Designing a minibinder for a Chryseolinea DUF2147 protein

A protein surface that mixes charged, polar and oily groups poses a matching problem. A binder must cover the nonpolar parts closely while giving any polar group it buries a partner to replace the lost water. Here the target is a DUF2147 domain-containing protein from Chryseolinea, and the binder has 64 residues. All structures and binding effects below are model predictions, not experimental findings.

Target sequence: MAIALFLSFGTTGFSVLSPAERIVGVWESEEKNLLIQISKEGGHYVGKMTYYQCATETIMRSRVDIENPDPKLVGRKLLGLKLVEQLSYQGNNVWGGGKIYDPNSGHTYDARVQLTNLNTVVVRGYWKFRWLGRSMVFNRRLESRSN

Starting binder: MSFFFFQDFSEYRILRIKDPEKQKPIAKAYGVSYEEYLELAEKYKGSNKKLDEKLVEKLQEALQ

Predicted structure:
């Protein structure tokens, strides 16, 4: 007689999902060219780039941060880079107070993230000195990109 | 100007970097000598989209 054993490895230290933790997960850009994995680090949330669209897997793994203004950082890999850092929950499905880095321009912006439904966030980056910004829509994925 | 939208991390942009302090760590990250990096940058100077495939192939070869 086989005993049906339901093991939930994440549930033993995880009893109730707070509103702030709703942002945790793997998020795919609406254009499907970018995956960001958001996780909790200490008292805030970070987002790592786990996929970006390019010609081959070898190229995706090899490209470095060439536009970074600091020459000591230009040799770092893009894959796995923390694009979003220091996000804090501010209530009403909004996370703010963080930064977002754009490897394409080498610029860092203020970041605001809003959960518009359980599976959709709007990530907004804007200038510190001006309220000029752009938004990107991301949809929740159940898993890391494997294909 | 795009603030943070990723369009293309094309290999020819890698070869347009002119600051030697940036060029050297880039060459090291791709596993090529600084001299090879400079030779590639000169060879593909002024490249357009028609030549992007050759650039990709050269950088892929360098990465092994």
């Amino acid at each position: 007689m086989a005993i049906a054993l339901f093991l939930s490895f994440g549930t033993t230290g995880f009893s109730v999902l707070s509103p702030a933790e709703r942002i945790v997960g793997v998020w795919e850009s609406e254009e499907k060219n970018l995956l960001i994995q958001i996780s909790k680090e200490g008292g805030h949330y970070v987002g790592k780039m786990t996929y970006y669209q390019c010609a081959t897997e070898t190229i995706m793994r090899s490209r470095v941060d060439i536009e970074n203004p600091d020459p000591k950082l230009v040799g770092r890999k893009l894959l796995g880079l923390k694009l979003v850092e220091q996000l804090s929950y501010q209530g009403n499905n909004v996370w703010g107070g963080g930064k977002i880095y754009d490897p394409n321009s080498g610029h860092t912006y203020d970041a605001r993230v809003q959960l518009t439904n359980l599976n959709t966030v709007v990530v907004r980056g804007y200038w510190k000195f001006r309220w000029l910004g752009r938004s990107m829509v991301f949809n929740r994925r159940l898993e890391s990109r494997s294909n | 100007m795009s603030f943070f939208f990723f369009q293309d991390f094309s290999e020819y942009r890698i070869l347009r970097i002119k600051d030697p302090e940036k060029q050297k760590p880039i060459a090291k990250a791709y596993g090529v000598s600084y001299e090879e990096y400079l030779e590639l940058a000169e060879k593909y100077k002024g490249s357009n989209k028609k030549l992007d495939e050759k650039l990709v192939e050269k950088l892929q070869e360098a990465l092994q």

Each step makes changes to the current lead, meaning the best design so far, and is compared with it. Changes always refer to binder residues. The first lead is the starting design, which the model cannot place on the target with confidence.

Q: Evaluate I17T with Y30A: better binder, worse binder, or equivalent?

A: A worse binder, by prediction. Loop residue I17 becomes smaller and more polar, while Y30 in the first helix loses its ring. Both changes remove nonpolar surface, but neither design has a dependable placement, so contacts cannot explain the decline. The start remains the lead.

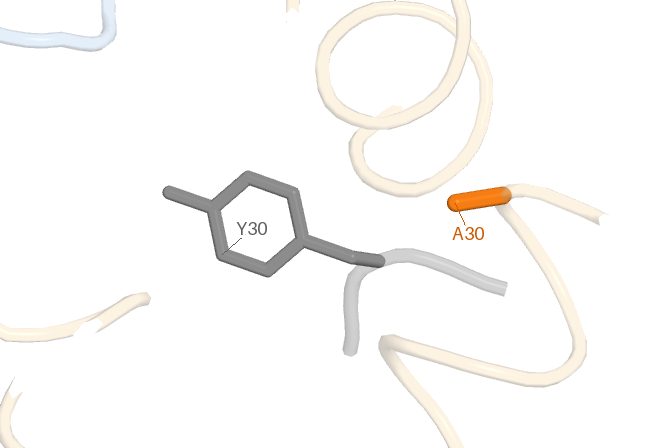
Y30A, with the old binder overlaid on the new pose and no target residue near enough to draw; close-ups show old side chains in gray, new ones in orange and target residues in blue. Here and below, any dashes link polar atoms that lie close in one sampled model; the text goes by what most predictions agree on, which may be fewer bonds.

Q: Should I expect F4W with I26K to boost binding?

A: No, expect a decline. Tryptophan enlarges an aromatic side chain in the N-terminal loop, and lysine puts a positive charge at a nonpolar position in the first helix. The binder's position stays uncertain, and both changes are dropped.

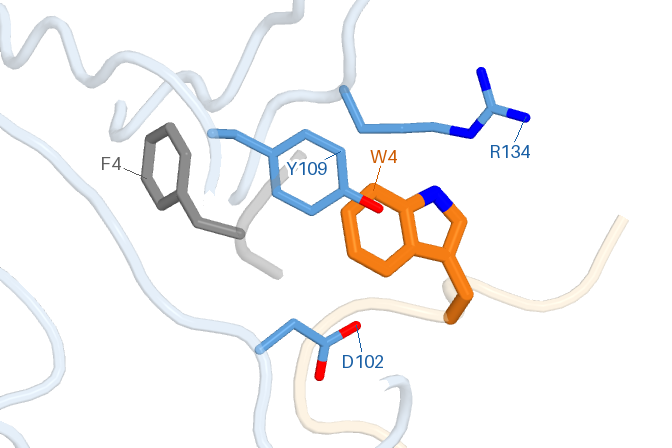
F4W near target D102, Y109 and R134, with the old binder overlaid on the new pose.

Q: Is the I26W and Q60W variant worse at binding than the current lead?

A: Yes, it is predicted to be worse. The first and third helices each gain a tryptophan. Such large rings can bury much surface when a matching hollow exists, but no reliable fit emerges, and the lead stands.

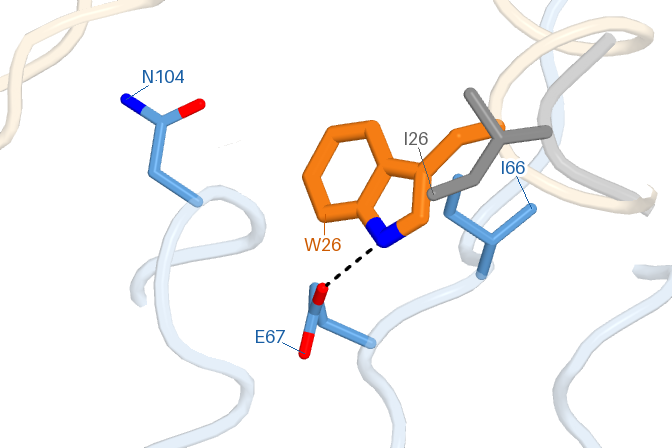
I26W near target I66, E67 and N104, with the old binder overlaid on the new pose.

Q: Is R13Y with P25A deleterious to binding of the target?

A: Yes, deleterious in the model. A charged loop residue becomes aromatic, and a proline in the first helix becomes alanine, which generally suits helices. With no trustworthy complex to inspect, the loss cannot be traced to either change. Neither is kept.

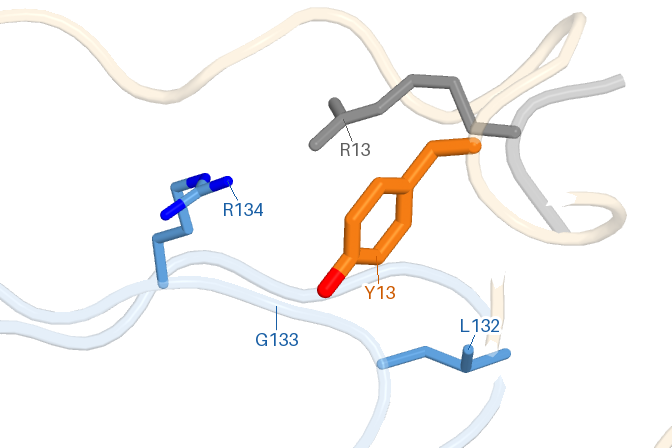
R13Y near target L132, G133 and R134, with the old binder overlaid on the new pose.

Q: Is S2N with R13F harmful or helpful?

A: Harmful, the prediction suggests. Loop position 2 gains an amide, and loop position 13 again trades its charge for a ring. R13 might be worth keeping, although both of its replacements come with a second change. The docking remains unresolved and the lead unchanged.

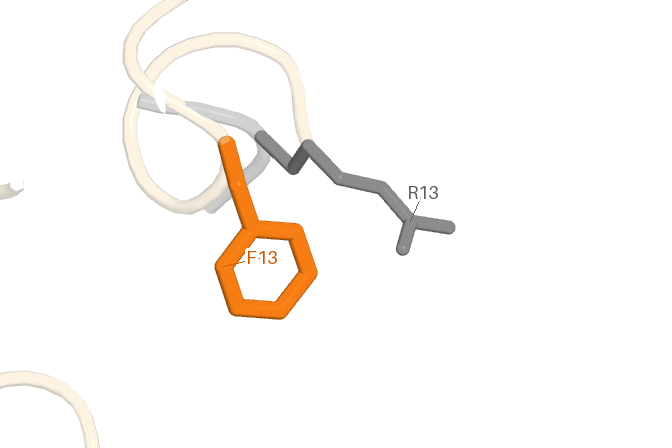
R13F, with the old binder overlaid on the new pose and no target residue within drawing range.

Q: Evaluate I26F with Y30D: better binder, worse binder, or equivalent?

A: A worse binder, as computed. These positions lie about a turn apart in the first helix, so one face gains a ring at 26 and exchanges a ring for a negative charge at 30. No credible contacts appear to account for the result, and the pair is discarded.

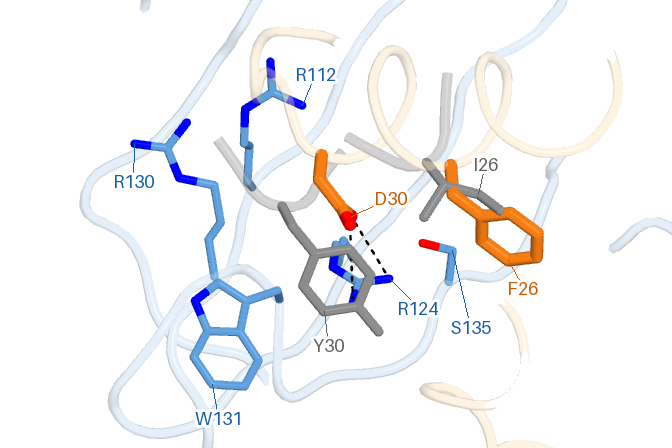
Y30D and I26F with target R112, R124, R130, W131 and S135, the old binder overlaid on the new pose.

Q: Should I expect K22I with A29M to boost binding?

A: No, a decline is predicted. The first helix becomes greasier, losing a charge at 22 and gaining a long, flexible side chain at 29. The added nonpolar surface does not settle the binder anywhere, so the start stays in front.

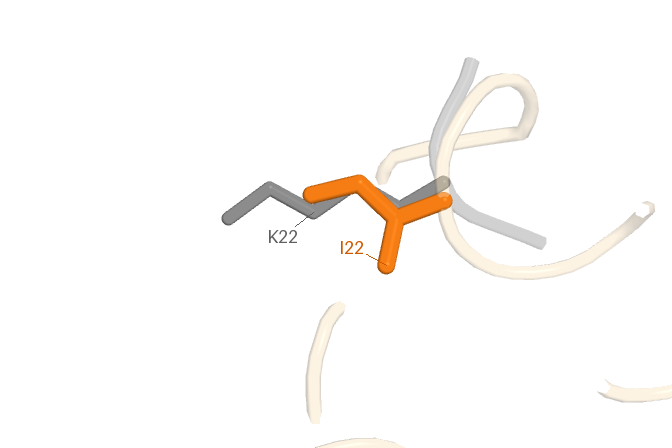
K22I, with the old binder overlaid on the new pose and no target residue close enough to show.

Q: Is the M1K and Y30H variant worse at binding than the current lead?

A: Yes, worse according to the model. The loop at the N-terminus gains a charged side chain, and helix position 30 takes a smaller, more polar ring. The placement is too doubtful to reveal a cause, and both changes are set aside.

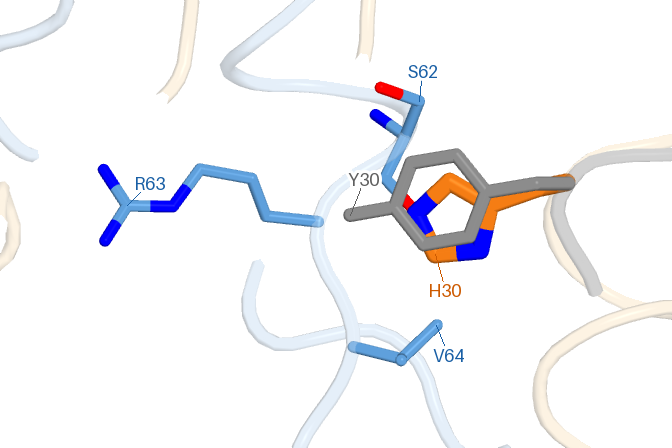
Y30H beside target S62, R63 and V64.

Q: Is Y30E with V56L deleterious to binding of the target?

A: Yes, it is predicted to be deleterious. Glutamate brings negative charge to the first helix, while leucine lengthens a nonpolar side chain in the third. Both residues generally favor helices, yet no convincing binding mode results. The lead is retained.

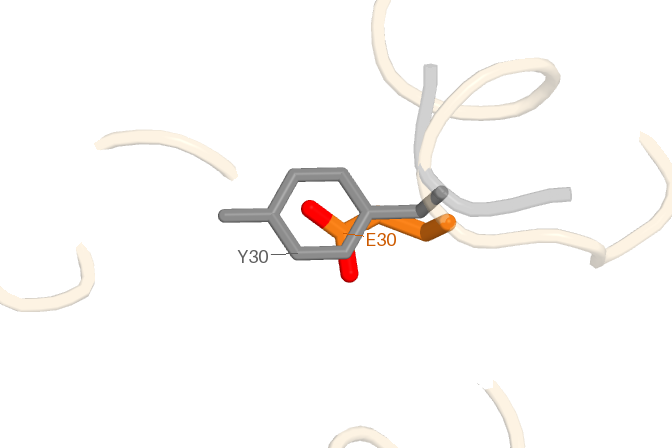
Y30E, with the old binder overlaid on the new pose and no target residue nearby to draw.

Q: Is F3W with I17Y harmful or helpful?

A: Harmful, going by the model. Both loop positions receive bulkier rings that can also donate hydrogen bonds. Whether those rings find partners is unclear because the complex remains ill defined. Neither change carries forward.

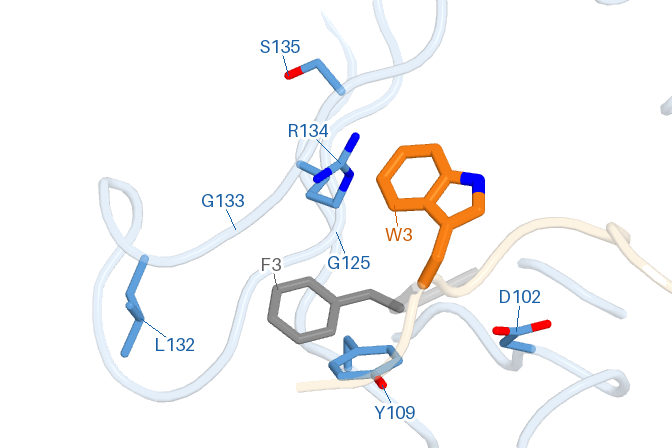
F3W among target residues including D102, Y109, L132 and R134.

Q: Evaluate F3L with F4D: better binder, worse binder, or equivalent?

A: A worse binder in the prediction. The N-terminal loop gives up neighboring rings for a smaller nonpolar side chain and an acid. Again there is no dependable interface from which to read a reason, and the start holds its place.

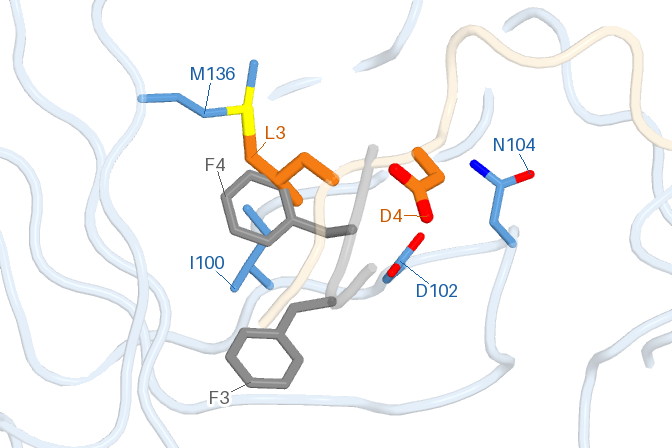
F3L and F4D with target I100, D102, N104 and M136, the old binder overlaid on the new pose.

Q: Should I expect D19Q with K22M to boost binding?

A: No, expect weaker binding. The changes neutralize an acid in a loop and a base nearby in the first helix. Both replacements of K22 belong to losing pairs, which hints that lysine is useful there without showing it. The fit stays uncertain, and the pair is rejected.

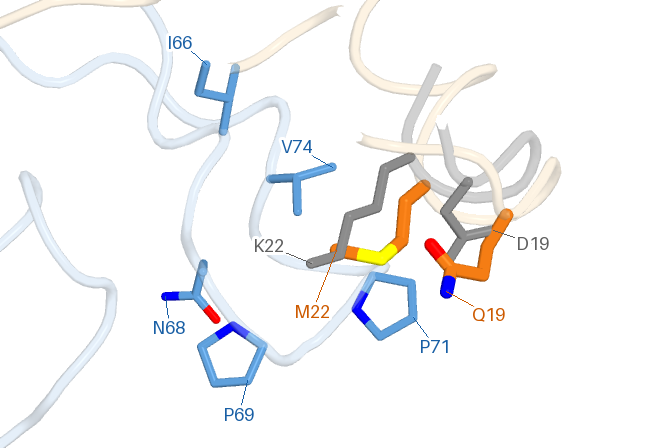
K22M and D19Q with target I66, N68, P69, P71 and V74.

Q: Is the F9L and P25A variant worse at binding than the current lead?

A: No, it is predicted to be better, and the binder now has a well-defined position where before it had none. In the loop, L9 rests against target Y52 and N104, and its backbone forms a hydrogen bond with target R63. In the first helix, A25 sits against target V74.

Leucine may fit its surroundings more easily than a flat phenyl ring. Alanine offers valine a small nonpolar partner and restores the backbone NH that proline lacks, perhaps steadying the helix. However, P25A also appeared in a losing pair with R13Y, so it is no guarantee of improvement, and neither change is tested alone. Both enter the new lead.

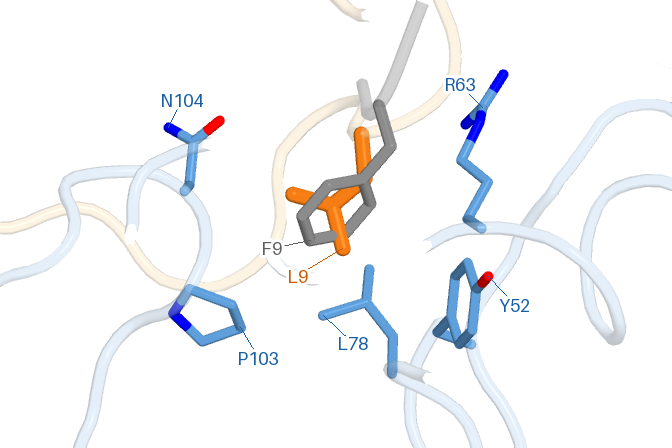
F9L with target Y52, R63, L78, P103 and N104.

Q: Is L9F with Y30F deleterious to binding of the target?

A: Yes, the predicted loss is large. In the lead, loop residue L9 contacts target Y52, N104 and R63, and Y30 in the first helix leans on target V64. Once phenylalanine returns to position 9 and the ring at 30 loses its hydroxyl, the model can no longer place the binder reliably.

Every design so far with F9 has had an uncertain placement, which suggests that leucine matters here. Y30F could also contribute, so the cause is not isolated. The lead keeps L9 and Y30.

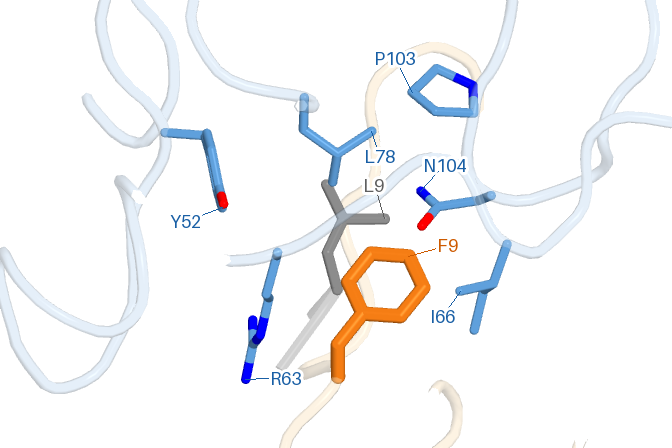
L9F with target Y52, R63, I66, L78, P103 and N104.

Q: Is E21N with D52E harmful or helpful?

A: Helpful, and by a large predicted margin. Position 21 in the first helix lies against target P71 both as glutamate and as asparagine. In the third helix, D52 has no consistent target partner, whereas E52 forms a salt bridge with target R63. Glutamate's extra methylene plausibly lets the same charge reach the arginine.

Elsewhere, binder Y12 gains a hydrogen bond to the backbone of target V64, binder R16 forms a salt bridge with target E67, and binder A29 meets target V64. Binder Q60 loses its snug contact with target S62. The gain may therefore reflect better seating across the interface, and it cannot be assigned to one change. Both are carried into the new lead.

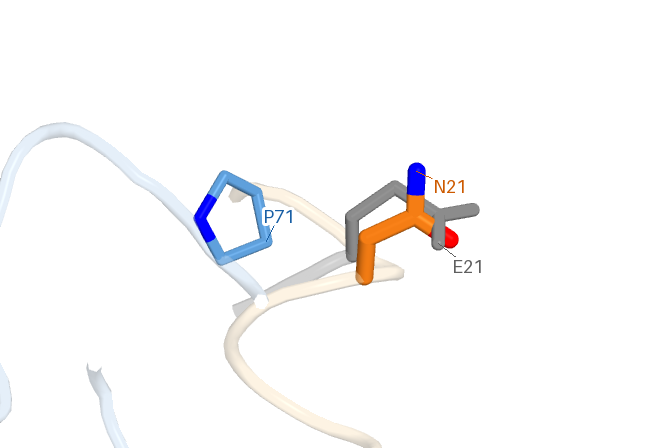
E21N beside target P71.

Q: Evaluate Y30H with Q60S: better binder, worse binder, or equivalent?

A: About equivalent, as modelled. In the current lead, Y30 in the first helix only grazes target S62, R63 and V64, and H30 just brushes S62. In the third helix, Q60 has a faint contact with target T58, while the shorter S60 has no lasting partner. Binder E52 adds close packing against target R63, but binder A29 loses touch with target V64.

Both changed positions seem peripheral in this arrangement, which may explain the small effect. The lead stays as it is.

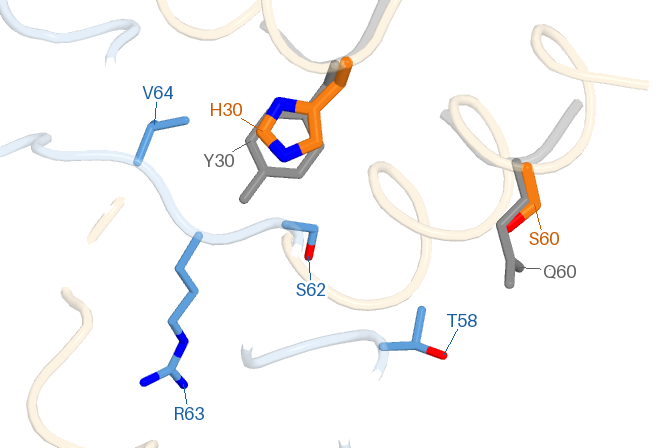
Y30H and Q60S with target T58, S62, R63 and V64.

The best design overall carries F9L, E21N, P25A and D52E. It is predicted to bind far better than the start, with a confidently modelled interface.

Final binder: MSFFFFQDLSEYRILRIKDPNKQKAIAKAYGVSYEEYLELAEKYKGSNKKLEEKLVEKLQEALQ

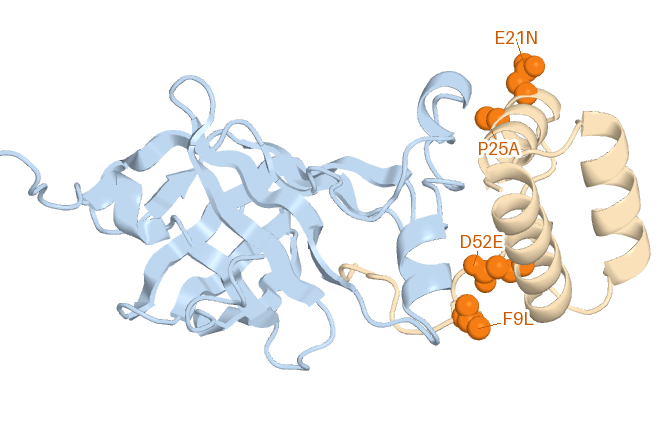
The whole final complex, with the target in pale blue, the binder in pale orange and side chains that differ from the start as orange spheres.

For this target, the predictions favor nonpolar cover over a loop-and-helix patch that includes target V64, I66, V74 and L78. Binder Y12 lies against target R63, V64, I66 and L78 while hydrogen bonding to the V64 backbone, and binder I17 covers target I66. The first helix supplies a branched nonpolar I26 against target I66 and V74, with small alanines at 25 and 29 meeting target V74 and V64. Binder N21 touches target P71. Binder K22 runs along target P69, P71 and V74 and hydrogen bonds to the backbone of target N68. On the target's strands, aromatic binder F3 meets Y109 and R134, and binder F5 meets M136.

The models also favor complementary charges: a base at binder position 16 for target E67, and an acid as long as glutamate at 52 for target R63. Leucine is the preferred choice at 9, although it is not among the main contacts of the final complex. Positions 30 and 60 appear more forgiving, at least toward histidine and serine together.

The predictions argue against returning to phenylalanine at 9, and give no support to bulkier rings at 3 or 26, a charge at 26, or nonpolar replacements for K22. These cautions are tentative, because every change comes paired with another and most are tried before the binder has a settled position.